# Substitutions in an antibody Fv against the ACT domain of CTC_00116

The target is the ACT domain of the UPF0735 protein CTC_00116 from Clostridium tetani.

Target sequence: IISVTLNHRPGTLSKILDKIALYKGNILTINQEIPIHNTANVNITFDISQLNIEFNRLLEEISAMDNVIKLDLIAM

Starting Fv, numbered sequentially along each chain: VH: EVQLVESGGGLVQPGGSLRLSCAASGFTFSSYSMVWVRQAPGKGLEWVAFIYDGGGDTYYADTMKGRFTISRDNSKNTLYLQMNSLRAEDTAVYYCTRGLVVNLSFSVWGQGTLVTVSS VL: DIQMTQSPSSLSASVGDRVTITCSASSSVKFFYWYQQKPGKSPKPWIYRAIFLQSGVPSRFSGSGSGTDFTLTISSLQPEDFATYYCQHYEDGTATFGQGTKVEIK

Predicted complex (target, then binder):
């Protein structure tokens, strides 16, 4: 499970999900909290058994995306 | 509890070789990038080498390139550093650390193991 | 490689003082961190992504900056804060530390 803090901008979440899917991550759940001060926290659970990139490389790519403020690993 | 314990340090002659080990416990080792960092006596921190969670990609500081090899055995929860062609300037305490950059940076550090390169 | 330059190299301060440490990168960095190290101990992660405090770090610490210029501030220095502080960047498997800033009792 990862927790992503992002700027509340249209399309930011969909780009994150597209990147996970691009590398064969399988999205299981998405929980987005109500935005506060133009930021939102999103918890994403995904299956990495078929992932075709180093897990930490995927996390680096998500963390480096525009409008991603931070990413935290909550659980594996 | 999350722990990293380095071993394998000691006294070695210039030109010699040494293999450091880092035993990990209390977390899912195969989910984290791992890093070696060193600190010469009385000096600052210097990054040495990095390995991704699957062991496929490795990176080295320029001064260690060609002499040091980082590796890991995820089935044994152990990180390694093979050091060859050792020089006096390689004398330092070597730390292993957990390198998940997005969550906790170099978040968990071992106690370090001292490598002394001297005639 | 990106060079990380800390300023000052050392400072002396009294309990209660406001302390500011800076770190300048030779080019823009995205992933930036601060560490605290006391003599004889391993470094401790302190601030991640330039501004977020690690768990257990007192609220008197703060981080700011982006791009090339970063600052660590201690609003009211306490006895346990006397240590050496290091900045560090990360990019694509590589990292560089600043040379460190030693904070000493005046």
């Amino acid at each position: 499970i990862i927790s992503v803090t992002l700027n509340h901008r249209p399309g930011t979440l969909s780009k994150i999900l597209d990147k996970i899917a691009l590398y064969k991550g399988n999205i299981l759940t998405i929980n987005q909290e109500i935005p506060i001060h133009n930021t939102a926290n999103v918890n994403i659970t995904f299956d990495i058994s078929q992932l075709n990139i180093e897990f930490n490389r995927l996390l680096e790519e998500i963390s480096a995306m525009d409008n991603v403020i931070k990413l935290d690993l909550i659980a594996m | 509890e999350v722990q990293l314990v380095e071993s394998g340090g000691g006294l070695v002659q210039p030109g010699g070789s040494l293999r450091l080990s880092c035993a990990a416990s209390g977390f899912t080792f195969s989910s984290y990038s791992m890093v070696w960092v060193r600190q010469a006596p009385g000096k600052g921190l210097e990054w040495v080498a990095f390995i991704y969670d699957g062991g496929g990609d490795t990176y080295y500081a320029d001064t260690m390139k060609g002499r040091f090899t980082i590796s890991r055995d995820n089935s044994k929860n152990t990180l390694y550093l093979q050091m060859n062609s050792l020089r006096a300037e390689d004398t330092a305490v070597y730390y292993c650390t957990r390198g998940l950059v997005v969550n906790l940076s170099f978040s968990v550090w071992g106690q370090g193991t001292l490598v002394t390169v001297s005639s | 490689d990106i060079q990380m330059t800390q300023s000052p190299s050392s400072l002396s301060a009294s309990v209660g003082d406001r302390v500011t440490i800076t770190c300048s990168a030779s080019s823009s960095v995205k992933f930036f961190y601060w560490y605290q190290q006391k003599p004889g101990k391993s470094p401790k992660p302190w601030i991640y992504r330039a501004i977020f405090l690690q768990s257990g770090v007192p609220s008197r610490f703060s981080g700011s900056g982006s791009g090339t210029d970063f600052t660590l501030t201690i609003s009211s220095l306490q006895p346990e804060d006397f240590a050496t502080y290091y900045c560090q960047h990360y990019e694509d498997g590589t990292a560089t530390f600043g040379q460190g800033t030693k904070v000493e009792i005046k």

All structures and effects on binding described here are computed, and none has been tested experimentally.

## Step 1: VH Met102 with VL Asp48, Trp52 and Asn90

The starting Fv is our template, the best design so far. Methionine goes in place of VH Val102, which rests against target Leu59, Glu60 and Ser63. In VL, aspartate replaces Tyr48, which hydrogen-bonds to target Lys70; tryptophan replaces Phe52, which lies on target Ile69 and Lys70; and asparagine replaces Tyr90, which hydrogen-bonds to target Glu60.

At first pass, the set is predicted to hurt binding badly. No reliable complex emerges, so there are no new contacts to inspect, and any of these interface changes could be responsible.

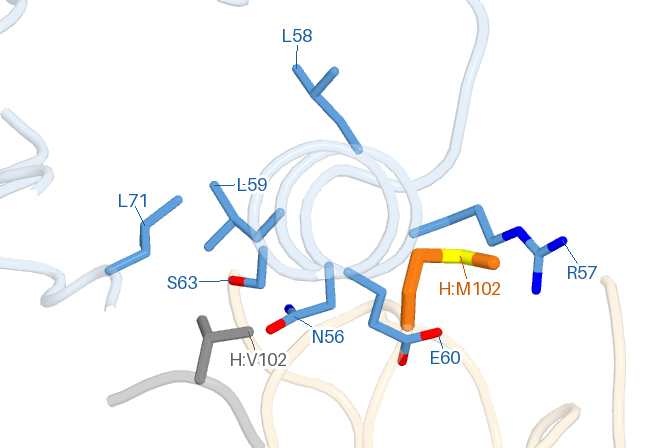
VH Val102 (old side chain, gray) and methionine (new, orange) near target Leu59, Glu60 and Ser63 (blue), with the variant laid onto the template's pose. Here and below, any dashes link polar atoms that lie close in one sampled model; the text counts only contacts that most of the models share.

## Step 2: VH Arg53 and Gln100 with VL Val30 and Asn92

Arginine goes in place of VH Asp53, which sits close to target Glu54 and hydrogen-bonds to Asn56 and the Phe55–Asn56 backbone. Glutamine replaces VH Leu100, which touches target Leu73. In VL, valine replaces Lys30, against target Ala64, and asparagine replaces Asp92, salt-bridged to target Arg57.

The variant's predicted affinity is far lower than the template's, and its placement is uncertain. Arginine might seem a good partner for target Glu54, but it cannot accept hydrogen bonds as aspartate does. That is one possible cause among several.

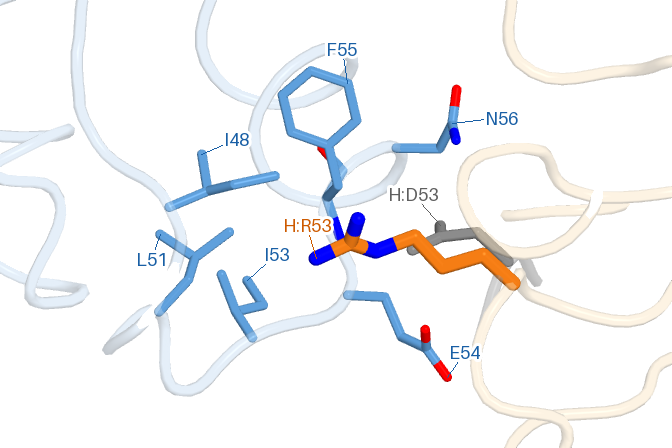
Arginine in place of VH Asp53, superposed on the template's pose beside target Glu54, Phe55 and Asn56.

## Step 3: VH Phe104

Phenylalanine goes in place of VH Leu104, a CDR-H3 residue with no consistent target contact.

The substitution likely leaves complex formation about unchanged in the model, and the template stays. The ring does reach target Leu73, but this added hydrophobic contact apparently earns little.

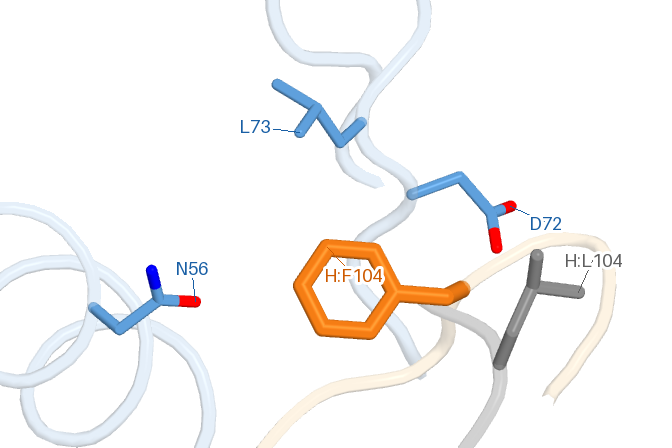
Phenylalanine in place of VH Leu104, with target Asn56, Asp72 and Leu73.

## Step 4: VH Glu53

Glutamate goes in place of VH Asp53, the CDR-H2 residue bonded to target Phe55 and Asn56.

Against the template, it is expected to tie on binding, and it is not kept. The longer side chain makes the same contacts, although VH Gly56 loses its backbone hydrogen bond to target Glu54. The site seems to accept a carboxylate at either length.

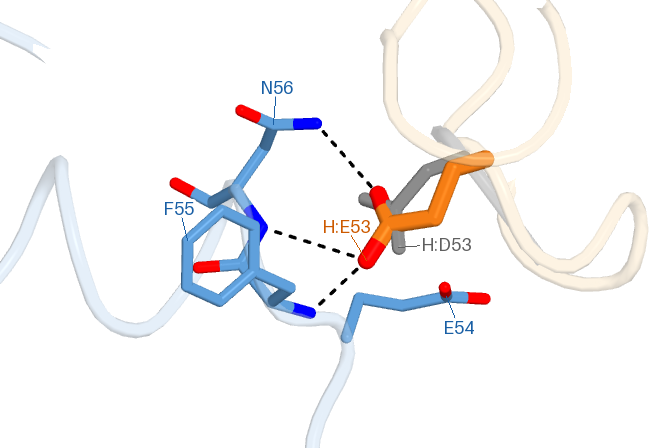
Glutamate in place of VH Asp53, with target Glu54, Phe55 and Asn56.

## Step 5: VH Tyr31, Glu53 and Phe104 with VL Phe92

VH Glu53 and Phe104 return together. Tyrosine also goes in place of VH Ser31, which touches target Met76 and bonds through its backbone to Asn56. Phenylalanine replaces VL Asp92, which pairs with target Arg57 but lies near the like-charged Glu60.

This combination seems to help predicted binding and becomes the template. VL Phe92 lies across target Arg57, Glu60 and Glu61, while VH Tyr31 keeps the serine's contacts. VH Glu53 retains its hydrogen bonds, VH Gly56 again loses its own, and VH Phe104 makes no lasting contact.

A ring covering the aliphatic stems of charged helix residues may be worth more than a salt bridge burdened by repulsion. The earlier ties point toward VH Tyr31 or VL Phe92, but neither is tested alone.

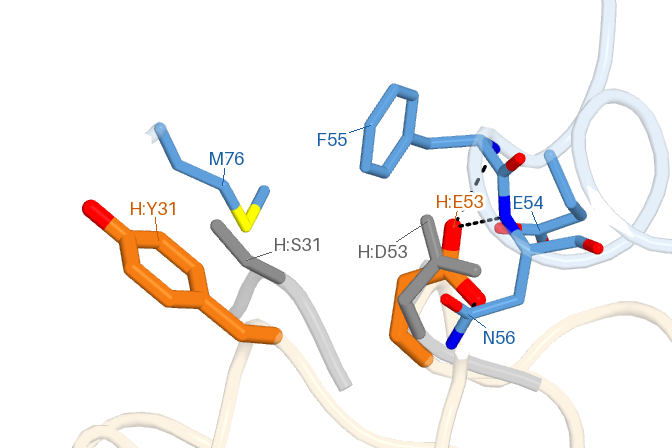
Glutamate in place of VH Asp53 and tyrosine in place of VH Ser31, with target Glu54, Phe55, Asn56 and Met76.

## Step 6: VH Trp53

Tryptophan goes in place of VH Glu53, which hydrogen-bonds to target Asn56 and the Phe55–Asn56 backbone.

Computed affinity falls far below the template's, and the complex has no dependable pose. Here the loss belongs to a single substitution. The indole is probably too bulky, and it cannot accept the hydrogen bonds that either carboxylate can.

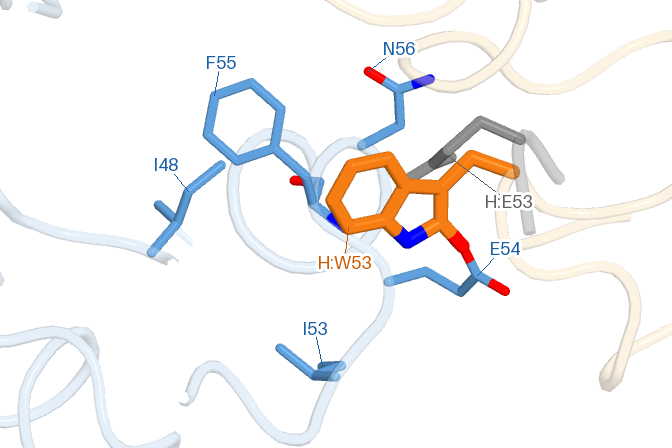
Tryptophan in place of VH Glu53, near target Glu54, Phe55 and Asn56.

## Step 7: VH Ser31, Asn33 and Leu104 with VL Gly92

In VH, serine returns in place of Tyr31, against target Met76, and leucine in place of the noncontacting Phe104. Asparagine replaces VH Ser33, which grazes target Asn56. Glycine replaces VL Phe92, which covers target Arg57, Glu60 and Glu61.

Together they are predicted to disfavor complex formation. VH Asn33 hydrogen-bonds to target Asn56, and the VL Gly92 backbone to target Glu60. However, packing disappears between VH position 31 and target Met76, VH Tyr52 and target Glu60, and VL Lys30 and target Ala64. The new bonds apparently cannot repay the lost surface.

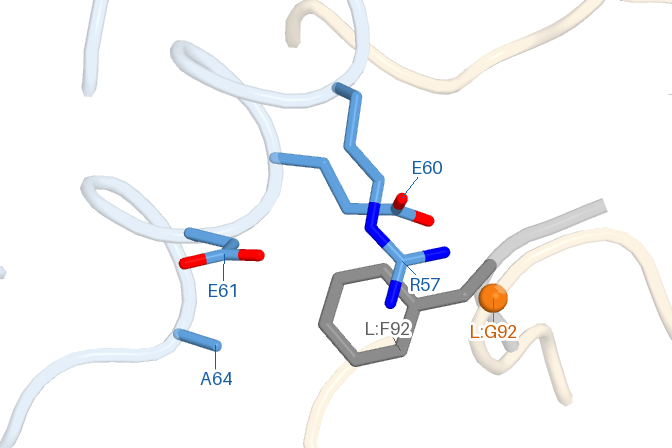
Glycine in place of VL Phe92, with target Arg57, Glu60, Glu61 and Ala64.

## Step 8: VH Met52, Asn57, Ser103 and Ser104

Methionine goes in place of VH Tyr52, which spans target Glu54, Asn56 and Arg57 and hydrogen-bonds to Glu60. Asparagine replaces VH Asp57, near target Glu54. Serines replace VH Asn103, which brushes target Leu71 and Asp72, and the noncontacting VH Phe104.

Against the template, this set likely loses heavily on modeled binding, with no credible pose. I suspect the loss of the tyrosine's ring and hydroxyl most, though nothing isolates it.

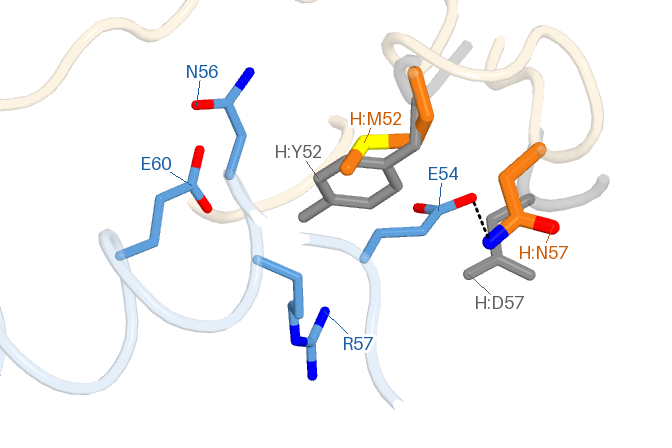
Methionine in place of VH Tyr52 and asparagine in place of VH Asp57, with target Glu54, Asn56, Arg57 and Glu60.

## Step 9: VH His31 and Asp53 with VL Leu32 and Asp92

Histidine goes in place of VH Tyr31, beside target Asn56 and Met76, and aspartate in place of VH Glu53, at target Phe55 and Asn56. In VL, leucine replaces the noncontacting Phe32, and aspartate replaces Phe92 on the target helix.

The prediction is that these hurt binding. Both VH positions keep their contacts, and VH Tyr59 gains a hydrogen bond to target Arg57. VL Asp92, though, sits near target Glu60 without recovering its salt bridge. Trading packing for repulsion is a plausible cause.

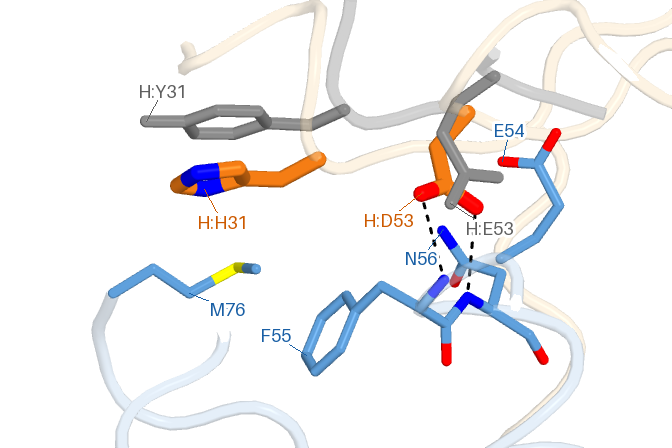
Aspartate in place of VH Glu53 and histidine in place of VH Tyr31, with target Glu54, Phe55, Asn56 and Met76.

## Step 10: VH Asp53 and Pro104 with VL His31 and Asp92

Aspartates again go in place of VH Glu53, at target Phe55 and Asn56, and VL Phe92, over target Arg57, Glu60 and Glu61. Proline replaces the noncontacting VH Phe104, and histidine replaces VL Phe31, which rests on target Ser63 and Ala64.

This variant's expected affinity is lower than the template's. VL Asp92 again faces target Glu60, and VL His31 only skims target Ser63. Contacts appear elsewhere, from VH Tyr31 to target Ile2, VH Gly56 to target Glu54 and VL Arg49 to target Ser63, but they seem not to offset the weaker packing on the helix.

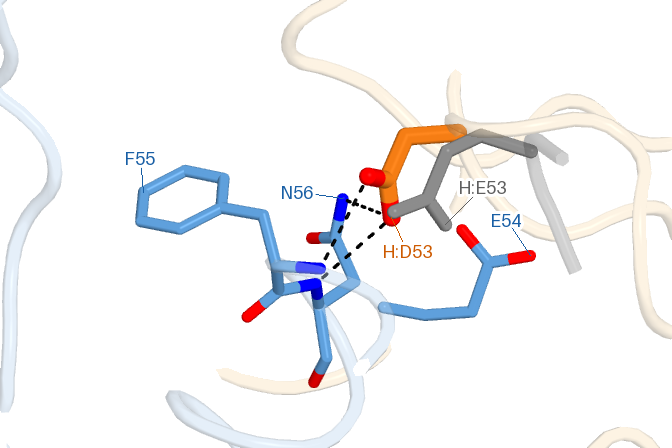
Aspartate in place of VH Glu53, beside target Glu54, Phe55 and Asn56.

## Step 11: VH Asn57, Gln99, Asn100 and Glu107

Asparagine goes in place of VH Asp57, whose charge lies near target Glu54. In CDR-H3, glutamine replaces VH Gly99, asparagine replaces VH Leu100 and glutamate replaces VH Ser107; none of these holds a steady contact in the template.

The set is computed to favor complex formation and becomes the template. VH Asn57 hydrogen-bonds to target Glu54, VH Gln99 lightly touches target Glu60, and VL Phe52 leaves target Lys70. Turning repulsion into a hydrogen bond may help, but so may reshaping CDR-H3, and the two cannot be separated.

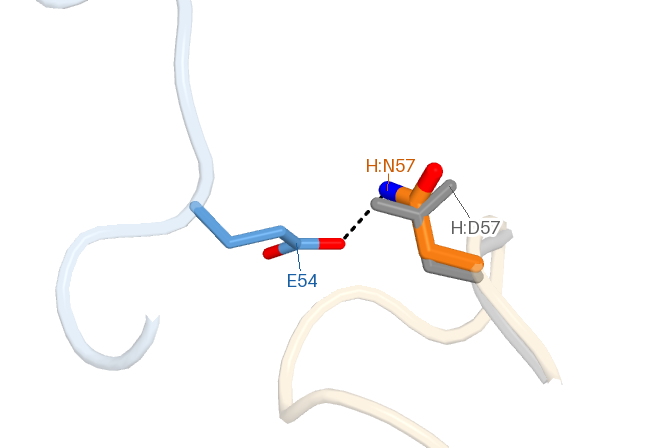
Asparagine in place of VH Asp57, with target Glu54.

## Step 12: VH His32 and Phe59 with VL Tyr31 and Trp48

Histidine goes in place of VH Tyr32, phenylalanine in place of VH Tyr59 and tryptophan in place of VL Tyr48; these tyrosines just reach target Asn56, Arg57 and Lys70, respectively. Tyrosine replaces VL Phe31, on target Ser63 and Ala64.

Against the template, the variant is predicted to lose on binding. VL Tyr31 hydrogen-bonds to the backbone of target Glu60 and Ala64 but stops packing against Ala64. VH Phe59 loses its light contact, and the others remain marginal. These small changes do not clearly explain the loss.

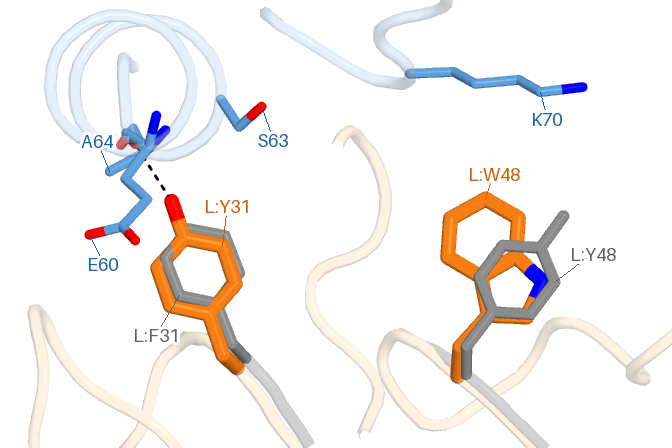
Tyrosine in place of VL Phe31 and tryptophan in place of VL Tyr48, with target Glu60, Ser63, Ala64 and Lys70.

## Step 13: VH Ser100 with VL Leu31, Gly92 and Leu95

Leucine goes in place of VL Phe31 and glycine in place of VL Phe92, rings that together cover target Arg57, Glu60, Glu61, Ser63 and Ala64. Serine replaces VH Asn100 and leucine replaces VL Ala95, both without regular contacts.

The modeling suggests that this hurts binding severely, and it settles on no trustworthy pose. Removing both rings may strip too much from the helix contact, although the other substitutions could disturb the loops.

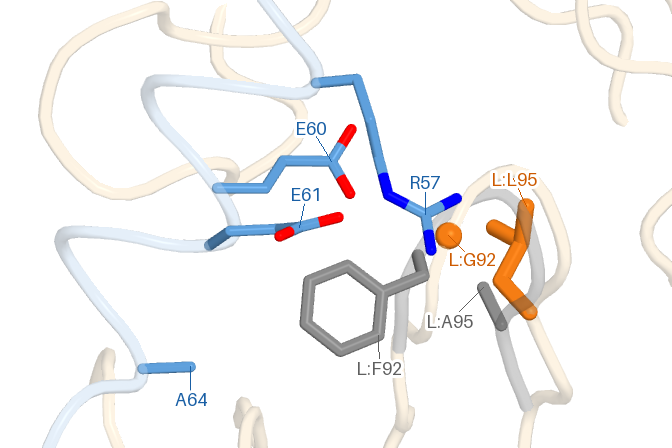
Glycine in place of VL Phe92 and leucine in place of VL Ala95, with target Arg57, Glu60, Glu61 and Ala64.

## Step 14: VH Asp57, His105 and Leu106 with VL Gly92

Aspartate returns in place of VH Asn57, which hydrogen-bonds to target Glu54. Histidine replaces VH Ser105 and leucine replaces VH Phe106, neither in steady contact. Glycine again replaces VL Phe92 over target Arg57, Glu60 and Glu61.

Predicted affinity is similar to the template's, so the template stays. VL Gly92 scarcely reaches target Glu60, but VH Asp57 now forms a salt bridge with target Arg57, which may compensate. Evidently neither VL Phe92 nor VH Asn57 is indispensable.

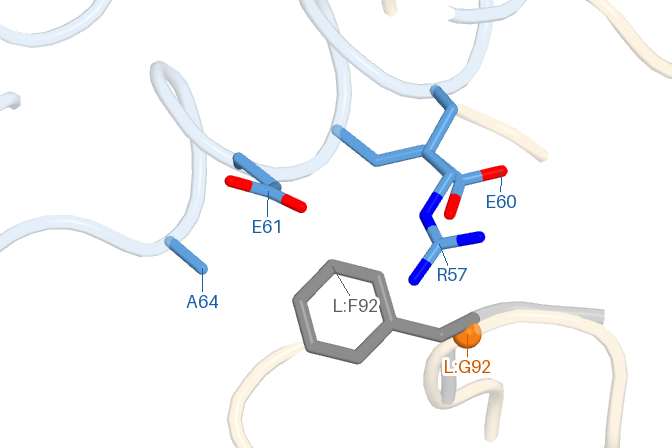
Glycine in place of VL Phe92, beside target Arg57, Glu60, Glu61 and Ala64.

## Step 15: VH Tyr102

Tyrosine goes in place of VH Val102, which in this template has moved from the target helix to the strand at Leu71, Asp72 and Leu73.

The substitution likely disfavors complex formation in the model. Tyrosine keeps target Asp72 and Leu73 but exchanges Leu71 for Leu59. A compact, branched side chain probably fits this strand better than a long ring.

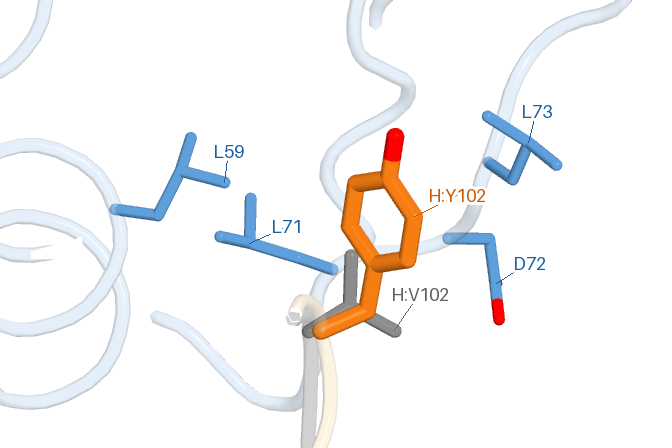
Tyrosine in place of VH Val102, with target Leu59, Leu71, Asp72 and Leu73.

## Step 16: VH Asn53 and Tyr104 with VL Ser30 and Trp90

Asparagine goes in place of VH Glu53, bonded to target Phe55 and Asn56. Tyrosine replaces VH Phe104, which now lies against target Leu59, Glu60 and Ser63. In VL, serine replaces Lys30, at target Ala64, and tryptophan replaces Tyr90, bonded to target Glu60.

Against the template, the set is expected to lose on binding by a wide margin, and its pose is unresolved. Crowding around target Glu60 or weaker hydrogen bonding from VH position 53 could each contribute.

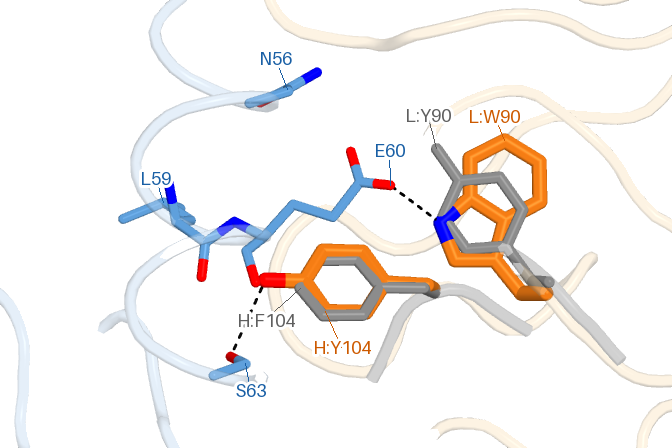
Tyrosine in place of VH Phe104 and tryptophan in place of VL Tyr90, with target Asn56, Leu59, Glu60 and Ser63.

## Step 17: VH Tyr105

Tyrosine goes in place of VH Ser105, a CDR-H3 residue with no persistent target contact.

It seems to help predicted binding and is kept. The tyrosine makes no steady contact either, so the contacts do not explain the gain; it might support the loop's conformation.

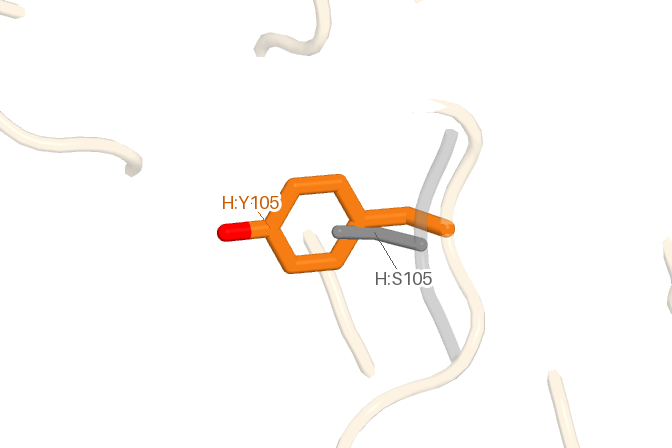
Tyrosine in place of VH Ser105, with no target residue close enough to be drawn.

## The resulting design

The best design is that of step 17. It carries VH Tyr31, Glu53, Asn57, Gln99, Asn100, Phe104, Tyr105 and Glu107, together with VL Phe92. Its interface is modeled with confidence, and it is predicted to bind far better than the starting Fv.

Final sequence: VH: EVQLVESGGGLVQPGGSLRLSCAASGFTFSYYSMVWVRQAPGKGLEWVAFIYEGGGNTYYADTMKGRFTISRDNSKNTLYLQMNSLRAEDTAVYYCTRQNVVNFYFEVWGQGTLVTVSS VL: DIQMTQSPSSLSASVGDRVTITCSASSSVKFFYWYQQKPGKSPKPWIYRAIFLQSGVPSRFSGSGSGTDFTLTISSLQPEDFATYYCQHYEFGTATFGQGTKVEIK

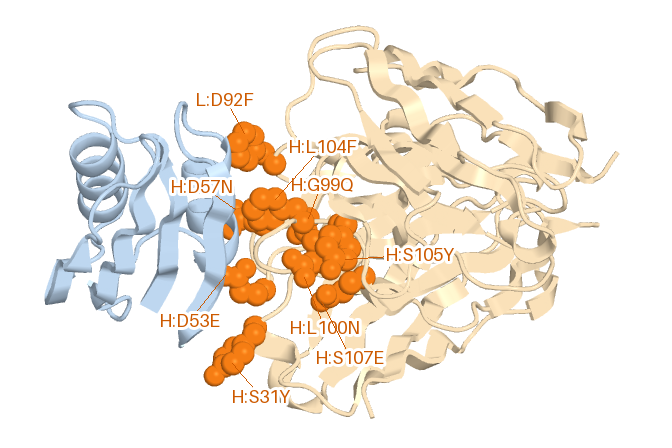
The whole final complex, with the target pale blue, the binder pale orange and side chains that differ from the start as orange spheres.

## What this target wants from a binder

At target Glu54–Asn56, the predictions favor a precise polar fit. Aspartate or glutamate suits VH position 53, despite the nearby like charge, with further hydrogen bonds from VH Ser33 and the backbones of VH Tyr31 and Gly54. VH Tyr31 also covers target Met76.

Along the target helix from Arg57 to Ala64, they favor aromatic side chains. VH Tyr52 and VL Tyr90 hydrogen-bond to target Glu60, while VH Phe104, VL Phe31 and VL Phe92 supply packing and VL Lys30 holds target Ala64. This evidence comes mostly from combined substitutions, and VL Phe92 can be replaced in at least one setting. On the strand at target Asp72 and Leu73, the preference is for a compact hydrophobic residue such as VH Val102.

The predictions argue most directly against tryptophan at VH position 53 and tyrosine at VH position 102. More tentatively, they discourage an acid at VL position 92 and trading away ring packing for extra hydrogen bonds.